Mutating a nanobody against a group II intron maturase

The starting design is a 121-residue nanobody that lies across a mostly helical patch of the group II intron reverse transcriptase/maturase from Escherichia coli. All structures and binding outcomes here are computed; nothing has been measured.

Target: QNLSEAEIVLTFNAEMRGLANYYSLALDMKYKLSKLYFIWQISLFKTLANKRRSSVNKVAKSLRQNNGDLAITVQAKNGSREIEVFKLKHV

Starting nanobody: QVQLQESGGGLEQPGGSLRLSCATSGVTFGIRLLGWYRQAPGKQRELVATFNTYGEIYYADFVEGRFTISRDNAKNTVYLQMNGLRPEDTAVYYCHALRAIGGPGSYRRYWGQGTQVTVSS

Here is the predicted structure of the unmutated complex.
Amino acid sequence: QNLSEAEIVLTFNAEMRGLANYYSLALDMKYKLSKLYFIWQISLFKTLANKRRSSVNKVAKSLRQNNGDLAITVQAKNGSREIEVFKLKHV
Amino acid sequence: QVQLQESGGGLEQPGGSLRLSCATSGVTFGIRLLGWYRQAPGKQRELVATFNTYGEIYYADFVEGRFTISRDNAKNTVYLQMNGLRPEDTAVYYCHALRAIGGPGSYRRYWGQGTQVTVSS
């Protein structure tokens, strides 16, 4: 019931990478995969928003890095560490 | 059926090393995470290290590079190599699995019985 944010992201990454591997290489599957990736990304944001008691928009903004990639930040004693959200490759 | 059995715990001196093993069975389709938690007396159970099926690894901050999680798929065994042990590492260490159980976002946790690690001061 209570997955940590690290567990959530690692689990989502594995699920999405598995789906991407299954549909790899076919051009028609790229379009379908992009739609699925978007849906999974929103689901991730909703899951994190619920855990943080925040909104999807605030979560999405907080995860976005300067280069446009997404990551969560995990607090550490001497700073912070990032766990990257799975990124679907571009053509 | 998921079954997890830990071994390798014991008593060590500060700075010492231990290697924990977790024999796994029933960890087939549906398992998303495998890893280690620990629980010291009077404290909540906390994640130590975990990996997903594609080899992405997370270590808790307190590990500070001292522990390494690994697996041997041929032996169905997950390991935690613990170096640089400190008294605050004293805890029961549990092998842990997270399994997807059908509907969206539905997961079940599985635990071993735990192995005691004691680091004397």

Numbering is sequential along each chain, with no antibody scheme applied. The nanobody's CDR1 covers the target's helix from E7 to E15. CDR2 follows the same helix to R17 and reaches across to strand residues V74, R81 and I83, while CDR3 meets N2 and L3 and nearby helix positions. The framework adds polar contacts with the target's E7 and K77. Mutations are always in the nanobody, and each mutant is built on the running best and compared with it.

The first mutant changes two CDR2 residues: E to N at position 56 and Y to D at position 58. E56 hydrogen-bonds to the target's N13, and Y58 rests against its A6, V74 and I83. This mutant scores far below the start, with no reliable docking. A carboxylate probably suits that hydrophobic patch poorly, though the shorter residue at 56 may share the blame.

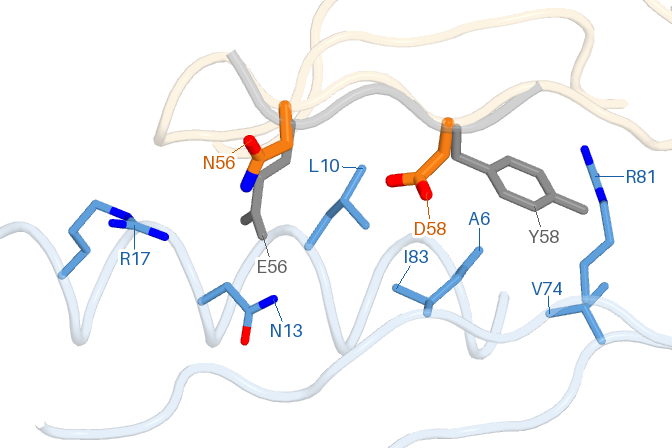
Y58D and E56N on the earlier pose near target A6, N13, V74 and I83, with old side chains gray, new ones orange and target residues blue. Throughout, dashed lines are the polar contacts of just the one model drawn; only those that persist from model to model count as bonds in the text.

Next come Y to F at position 54 and L to G at position 98, in CDR3. Y54 lies along the target's A14, R17 and G18, hydrogen-bonding to the G18 backbone; L98 touches target L3. The pair scores far below the running best, and its placement is uncertain. Phenylalanine lacks the hydrogen-bonding hydroxyl and glycine has no side chain, so either loss could matter.

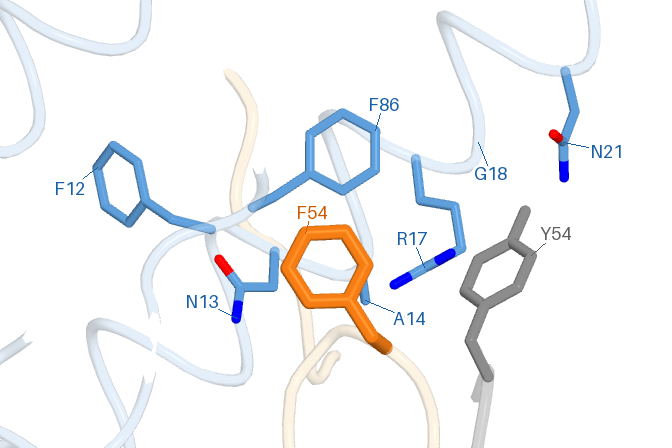
Y54F on the earlier pose, near target A14, R17 and G18.

T to R at position 50 is paired with Y to P at position 107. T50 only grazes the target's L10, while Y107 contacts its L3 and T11 and hydrogen-bonds to E15. The result scores far below the running best. No dependable complex emerges; arginine may be awkward beside a leucine, and proline may distort CDR3.

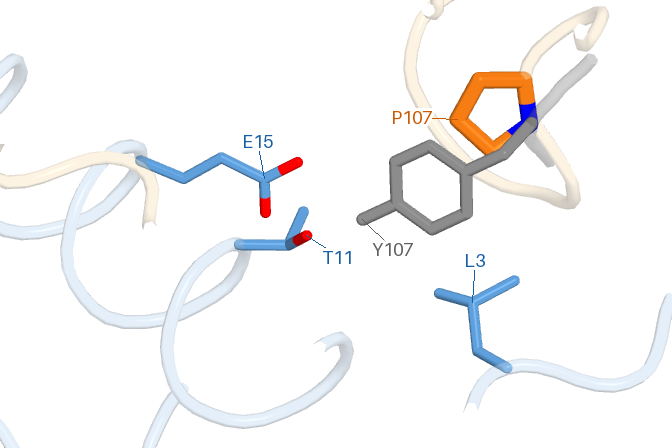
Y107P on the earlier pose, near target L3, T11 and E15.

Another mutant takes L to I at position 33, which leans on the target's E7 and L10, and E to H at position 56, the partner of target N13. It lands far below the running best, without a convincing binding mode. Isoleucine branches closer to the backbone and histidine replaces a flexible acid with a ring, so both could upset the fit.

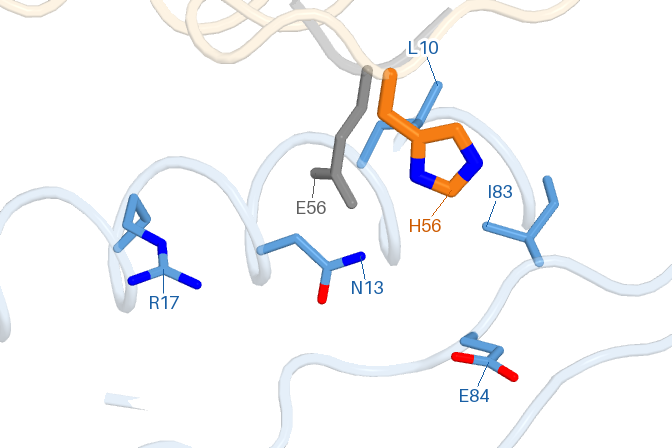
E56H near target L10, N13 and R17.

Two arginines change together, R to F at position 32 and R to E at position 109. R32 touches the target's T11 and forms a salt bridge with E15; R109 forms one with E7 and hydrogen-bonds to the N2 backbone. This scores below the running best. F32 sits against A14 and E15, while E109 just brushes Q1 and L3. Both salt bridges are gone, and losing positive charge opposite an acidic helix is a plausible cause.

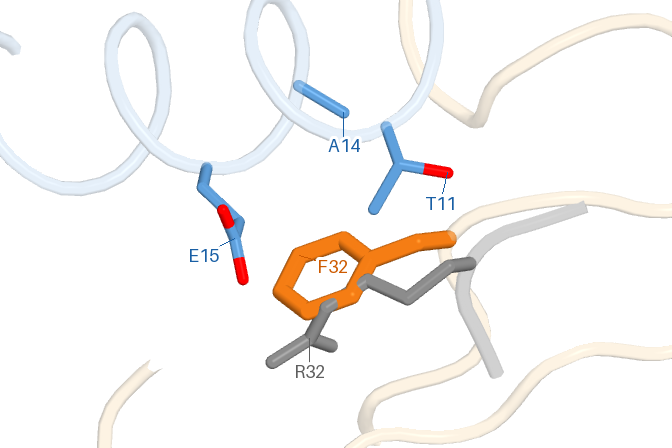
R32F near target T11, A14 and E15.

Now T to I at position 50, on the fringe of target L10, accompanies L to G at position 98, beside target L3. The mutant scores about level with the running best, which stays. I50 gains contact with E7 and L10, and the nanobody's P104 reaches the target's W40 and S43, but G98 loses L3 and R109 loses its bond to N2. Gains and losses may cancel. Since glycine is tolerable here, the earlier failure with it probably involved F54.

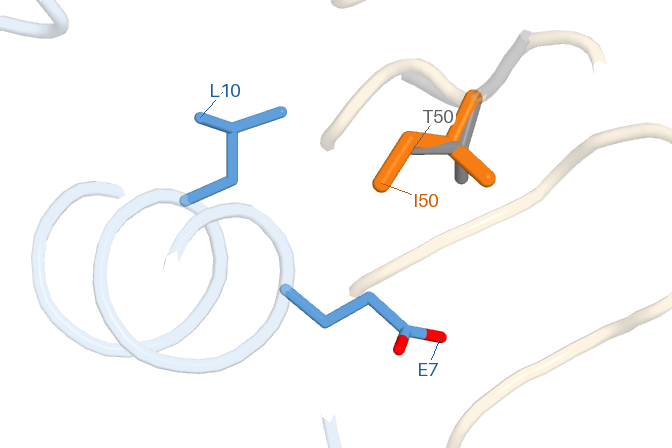
T50I near target E7 and L10.

L to V at position 33 comes with Y to F at position 107. The leucine touches target E7 and L10; the tyrosine touches L3 and T11 and bonds to E15. Together they score below the running best. V33 shifts to L10 and T11, and F107 keeps T11 and E15 but loses L3 and the hydrogen bond. The nanobody's H96 picks up a bond to E7, apparently too little to offset two trimmed side chains.

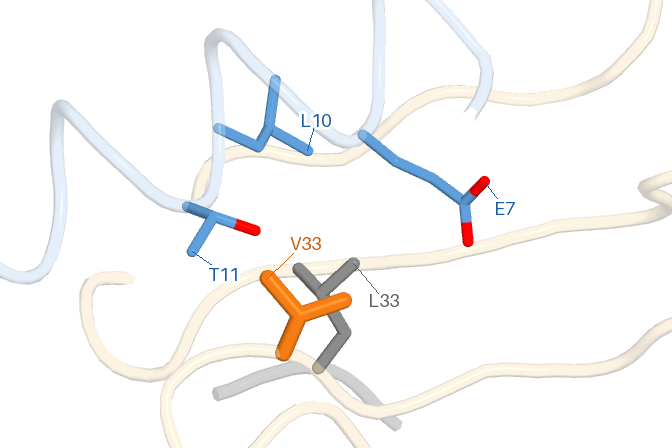
L33V near target E7, L10 and T11.

The next mutations are R to K at position 32 and Y to K at position 107, where both old residues touch the target's T11 and E15. The score is essentially unchanged, and the start remains the running best. K32 contacts T11, A14 and E15 without the salt bridge, and K107 keeps only L3. Neither old polar link to E15 seems essential, perhaps because the lysines keep positive charge near the acidic helix.

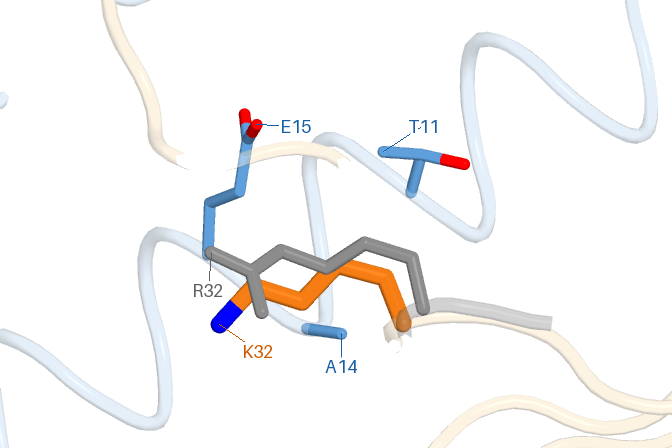
R32K near target T11, A14 and E15.

Back in CDR2, E to P at position 56 replaces the partner of target N13, and I to T at position 57 replaces a residue that skims target L10. This mutant scores far below the running best and finds no trustworthy orientation. Proline cannot reproduce the side-chain hydrogen bond and may bend the loop, although the threonine's part is unknown.

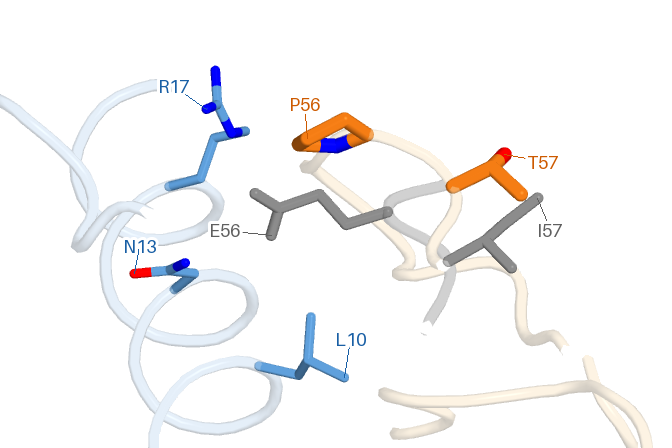
E56P and I57T near target L10, N13 and R17.

T to F at position 50, at the edge of target L10, goes in with Y to F at position 58, over target A6, V74 and I83. The pair roughly ties with the running best and is not kept. F58 holds the same patch, suggesting that the ring matters more than the hydroxyl. F50 spreads over A6, E7 and L10 for no evident net gain.

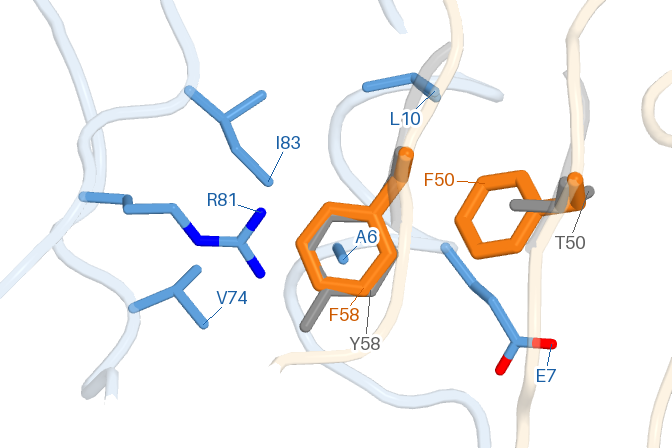
Y58F and T50F near target A6, E7, L10, V74 and I83.

Then comes T to Y at position 50 with Y to M at position 54. The threonine hardly meets target L10, whereas the tyrosine covers A14 and R17 and bonds to the G18 backbone. Here the score falls far below the running best, and the docking is unresolved. Methionine gives up that bond, and a hydroxyl at 50 might be hard to accommodate where phenylalanine fits.

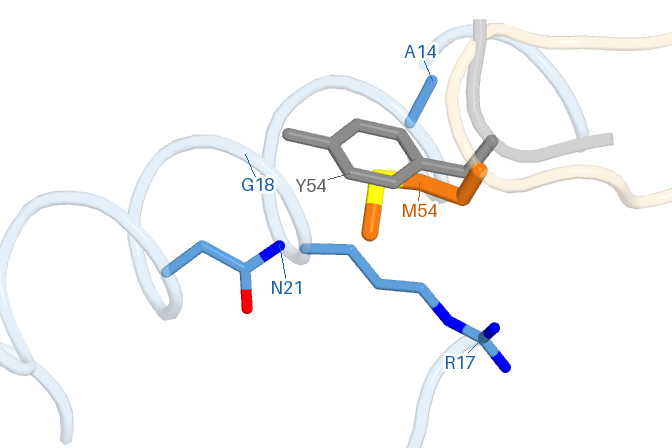
Y54M near target A14, R17 and G18.

In CDR3, the next mutant makes A to S at position 100 and P to W at position 104. Neither old residue has a consistent contact with the target. It scores above the start and becomes the running best. W104 nestles among the target's F12, E15, L19, I39, W40 and S43, while S100 brushes E15. Y107 gains a hydrogen bond to target T11, and E64 loses its salt bridge with target K77. Burying a large ring in a mostly hydrophobic site between helices probably explains the predicted gain, though the serine is not tested separately.

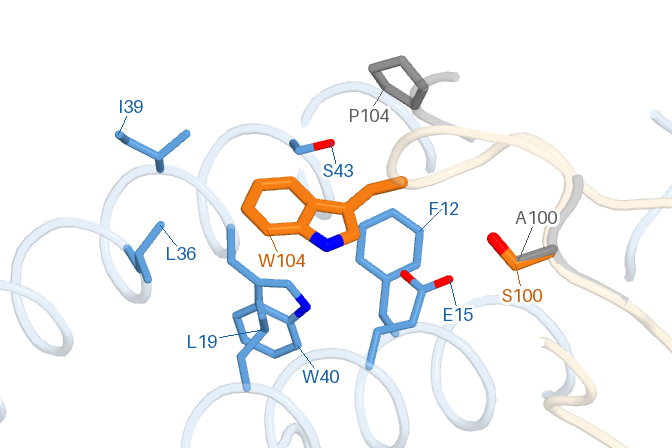
P104W and A100S, with the old binder laid onto the new pose, near target F12, E15, L19, I39 and W40.

On this new background, I to G at position 101 changes a residue with no lasting target contact, and W to F at position 104 changes the ring lodged beside target F12 and W40. The mutant scores below the running best. Neither new residue engages the target steadily, and the bonds from Y54 to target G18 and from Y107 to target T11 disappear. Phenylalanine may be too small for the site, or glycine may loosen the loop.

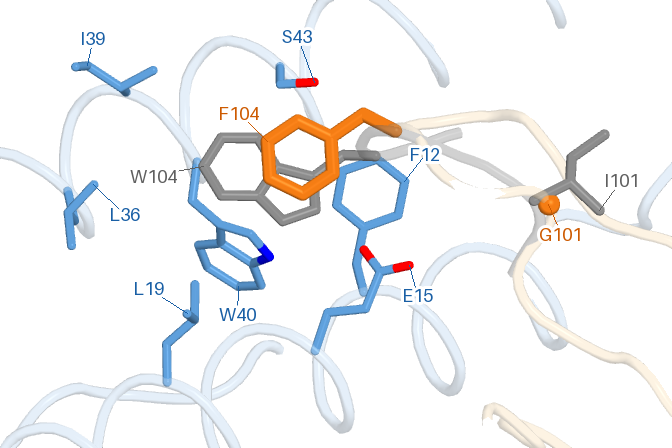
W104F and I101G near target F12, L19, I39 and W40.

E to L at position 56, facing target N13, is combined with L to I at position 98, facing target L3. This scores below the running best. L56 touches L10 instead of N13, I98 contacts L3 and E7, and S100 gains a hydrogen bond to target E15. Every mutant replacing E56 has fallen short, which suggests its bond to N13 matters, although each carries a second mutation.

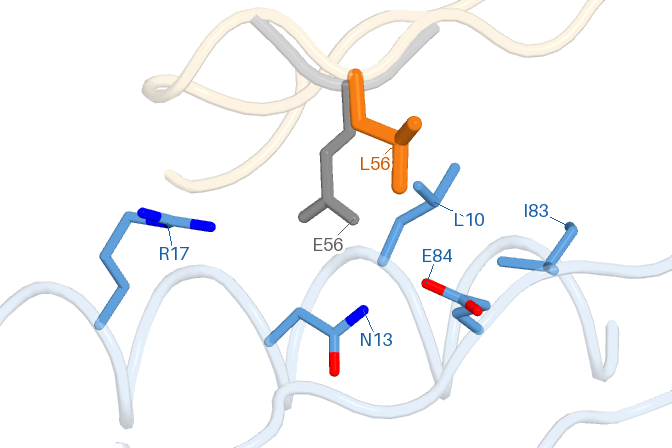
E56L near target L10, N13 and R17.

Two tyrosines go next: Y to D at position 54 and Y to I at position 58. Y54 bonds to the target's G18 backbone, and Y58 covers A6, V74 and I83 and, in the running best, bonds to R81. The combination scores far below the running best. D54 forms a salt bridge with R17 but leaves A14 and G18; I58 touches A6, L10 and I83 but loses V74 and R81. The new charge pair apparently cannot repay these losses.

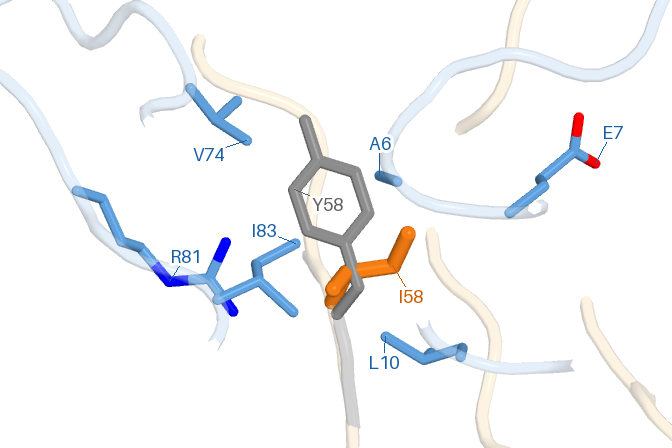
Y58I near target A6, L10, V74, R81 and I83.

G to S at position 105 alters a residue that grazes target F12, and R to K at position 109 alters the partner of target N2 and E7. There is little change in score, so the running best stands. S105 makes no stable contact, and K109 bonds to the Q1 backbone instead. The salt bridge with E7 looks dispensable, at least with the positive charge retained.

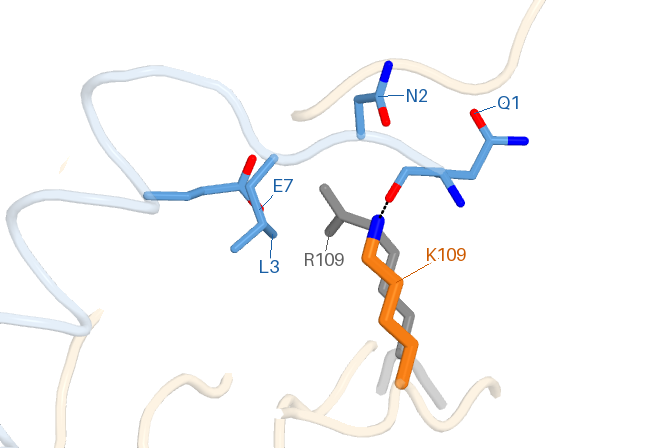
R109K near target Q1, N2, L3 and E7.

L to Y at position 33, which now touches target E7, L10 and T11, joins Y to M at position 58, on the patch around target V74 and I83. This one scores far below the running best, with no well-defined complex. Tyrosine may crowd the helix, and methionine lacks the flat ring that seems to suit position 58.

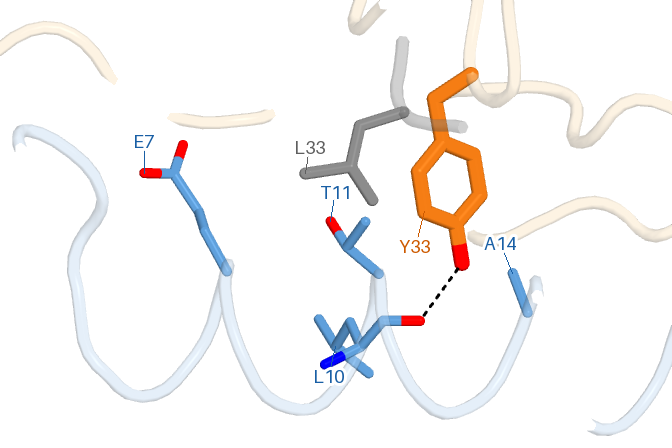
L33Y near target E7, L10, T11 and A14.

Asparagine enters twice, as Y to N at position 54 and L to N at position 98. Y54 lies on the target's A14 and R17 and bonds to the G18 backbone, while L98 touches target L3. The mutant scores above the running best and replaces it. N54 keeps A14 and R17 and bonds to the N13 backbone; N98 keeps L3 and adds a bond to T11. S100 also bonds to E15, though R32 loses its salt bridge and Y107 its bond to T11. Unlike the other replacements at 54, asparagine offers an amide that can donate to a backbone carbonyl. That may help, but the credit cannot be divided between the two mutations.

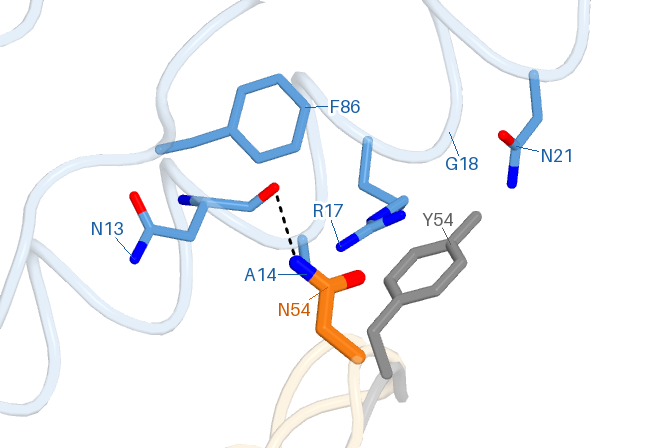
Y54N near target N13, A14, R17 and G18.

That mutant is the best design overall. It carries N54, N98, S100 and W104, scores far above the start, and has a confidently predicted interface.

Final nanobody: QVQLQESGGGLEQPGGSLRLSCATSGVTFGIRLLGWYRQAPGKQRELVATFNTNGEIYYADFVEGRFTISRDNAKNTVYLQMNGLRPEDTAVYYCHANRSIGGWGSYRRYWGQGTQVTVSS

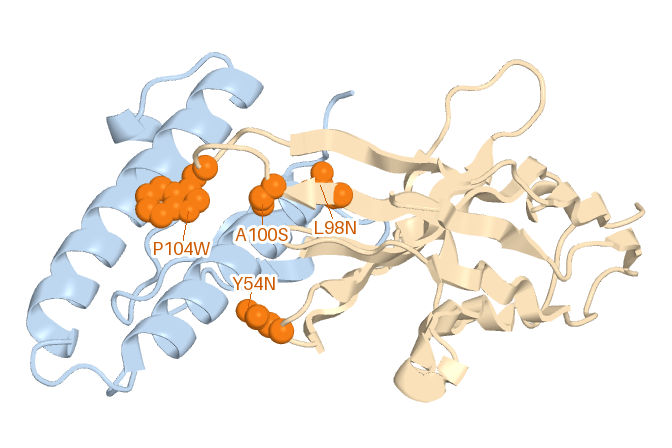
The final complex, with the target pale blue, the nanobody pale orange and side chains that differ from the start as orange spheres.

The predictions favor a binder with an aromatic ring on either side of the target's first helix: tryptophan at 104, in the site around target F12, L19, I39 and W40, and tyrosine or phenylalanine at 58, over target A6, V74 and I83. Between them, they favor leucine at 33 against target L10 and well-placed polar groups: glutamate at 56 for target N13, a hydrogen-bond donor such as asparagine at 54 for the helix backbone, asparagine at 98 for target T11, and serine at 100 for target E15. Arginine or lysine suits 32 and 109, and position 50 tolerates isoleucine or phenylalanine without clear benefit.

The predictions argue against replacing L33 or E56, losing the ring at 58, shrinking W104, putting a nonpolar or acidic residue at 54, removing both positive charges at 32 and 109, or introducing proline at 56 or 107. Because all mutations come in pairs, these preferences for single positions remain inferences.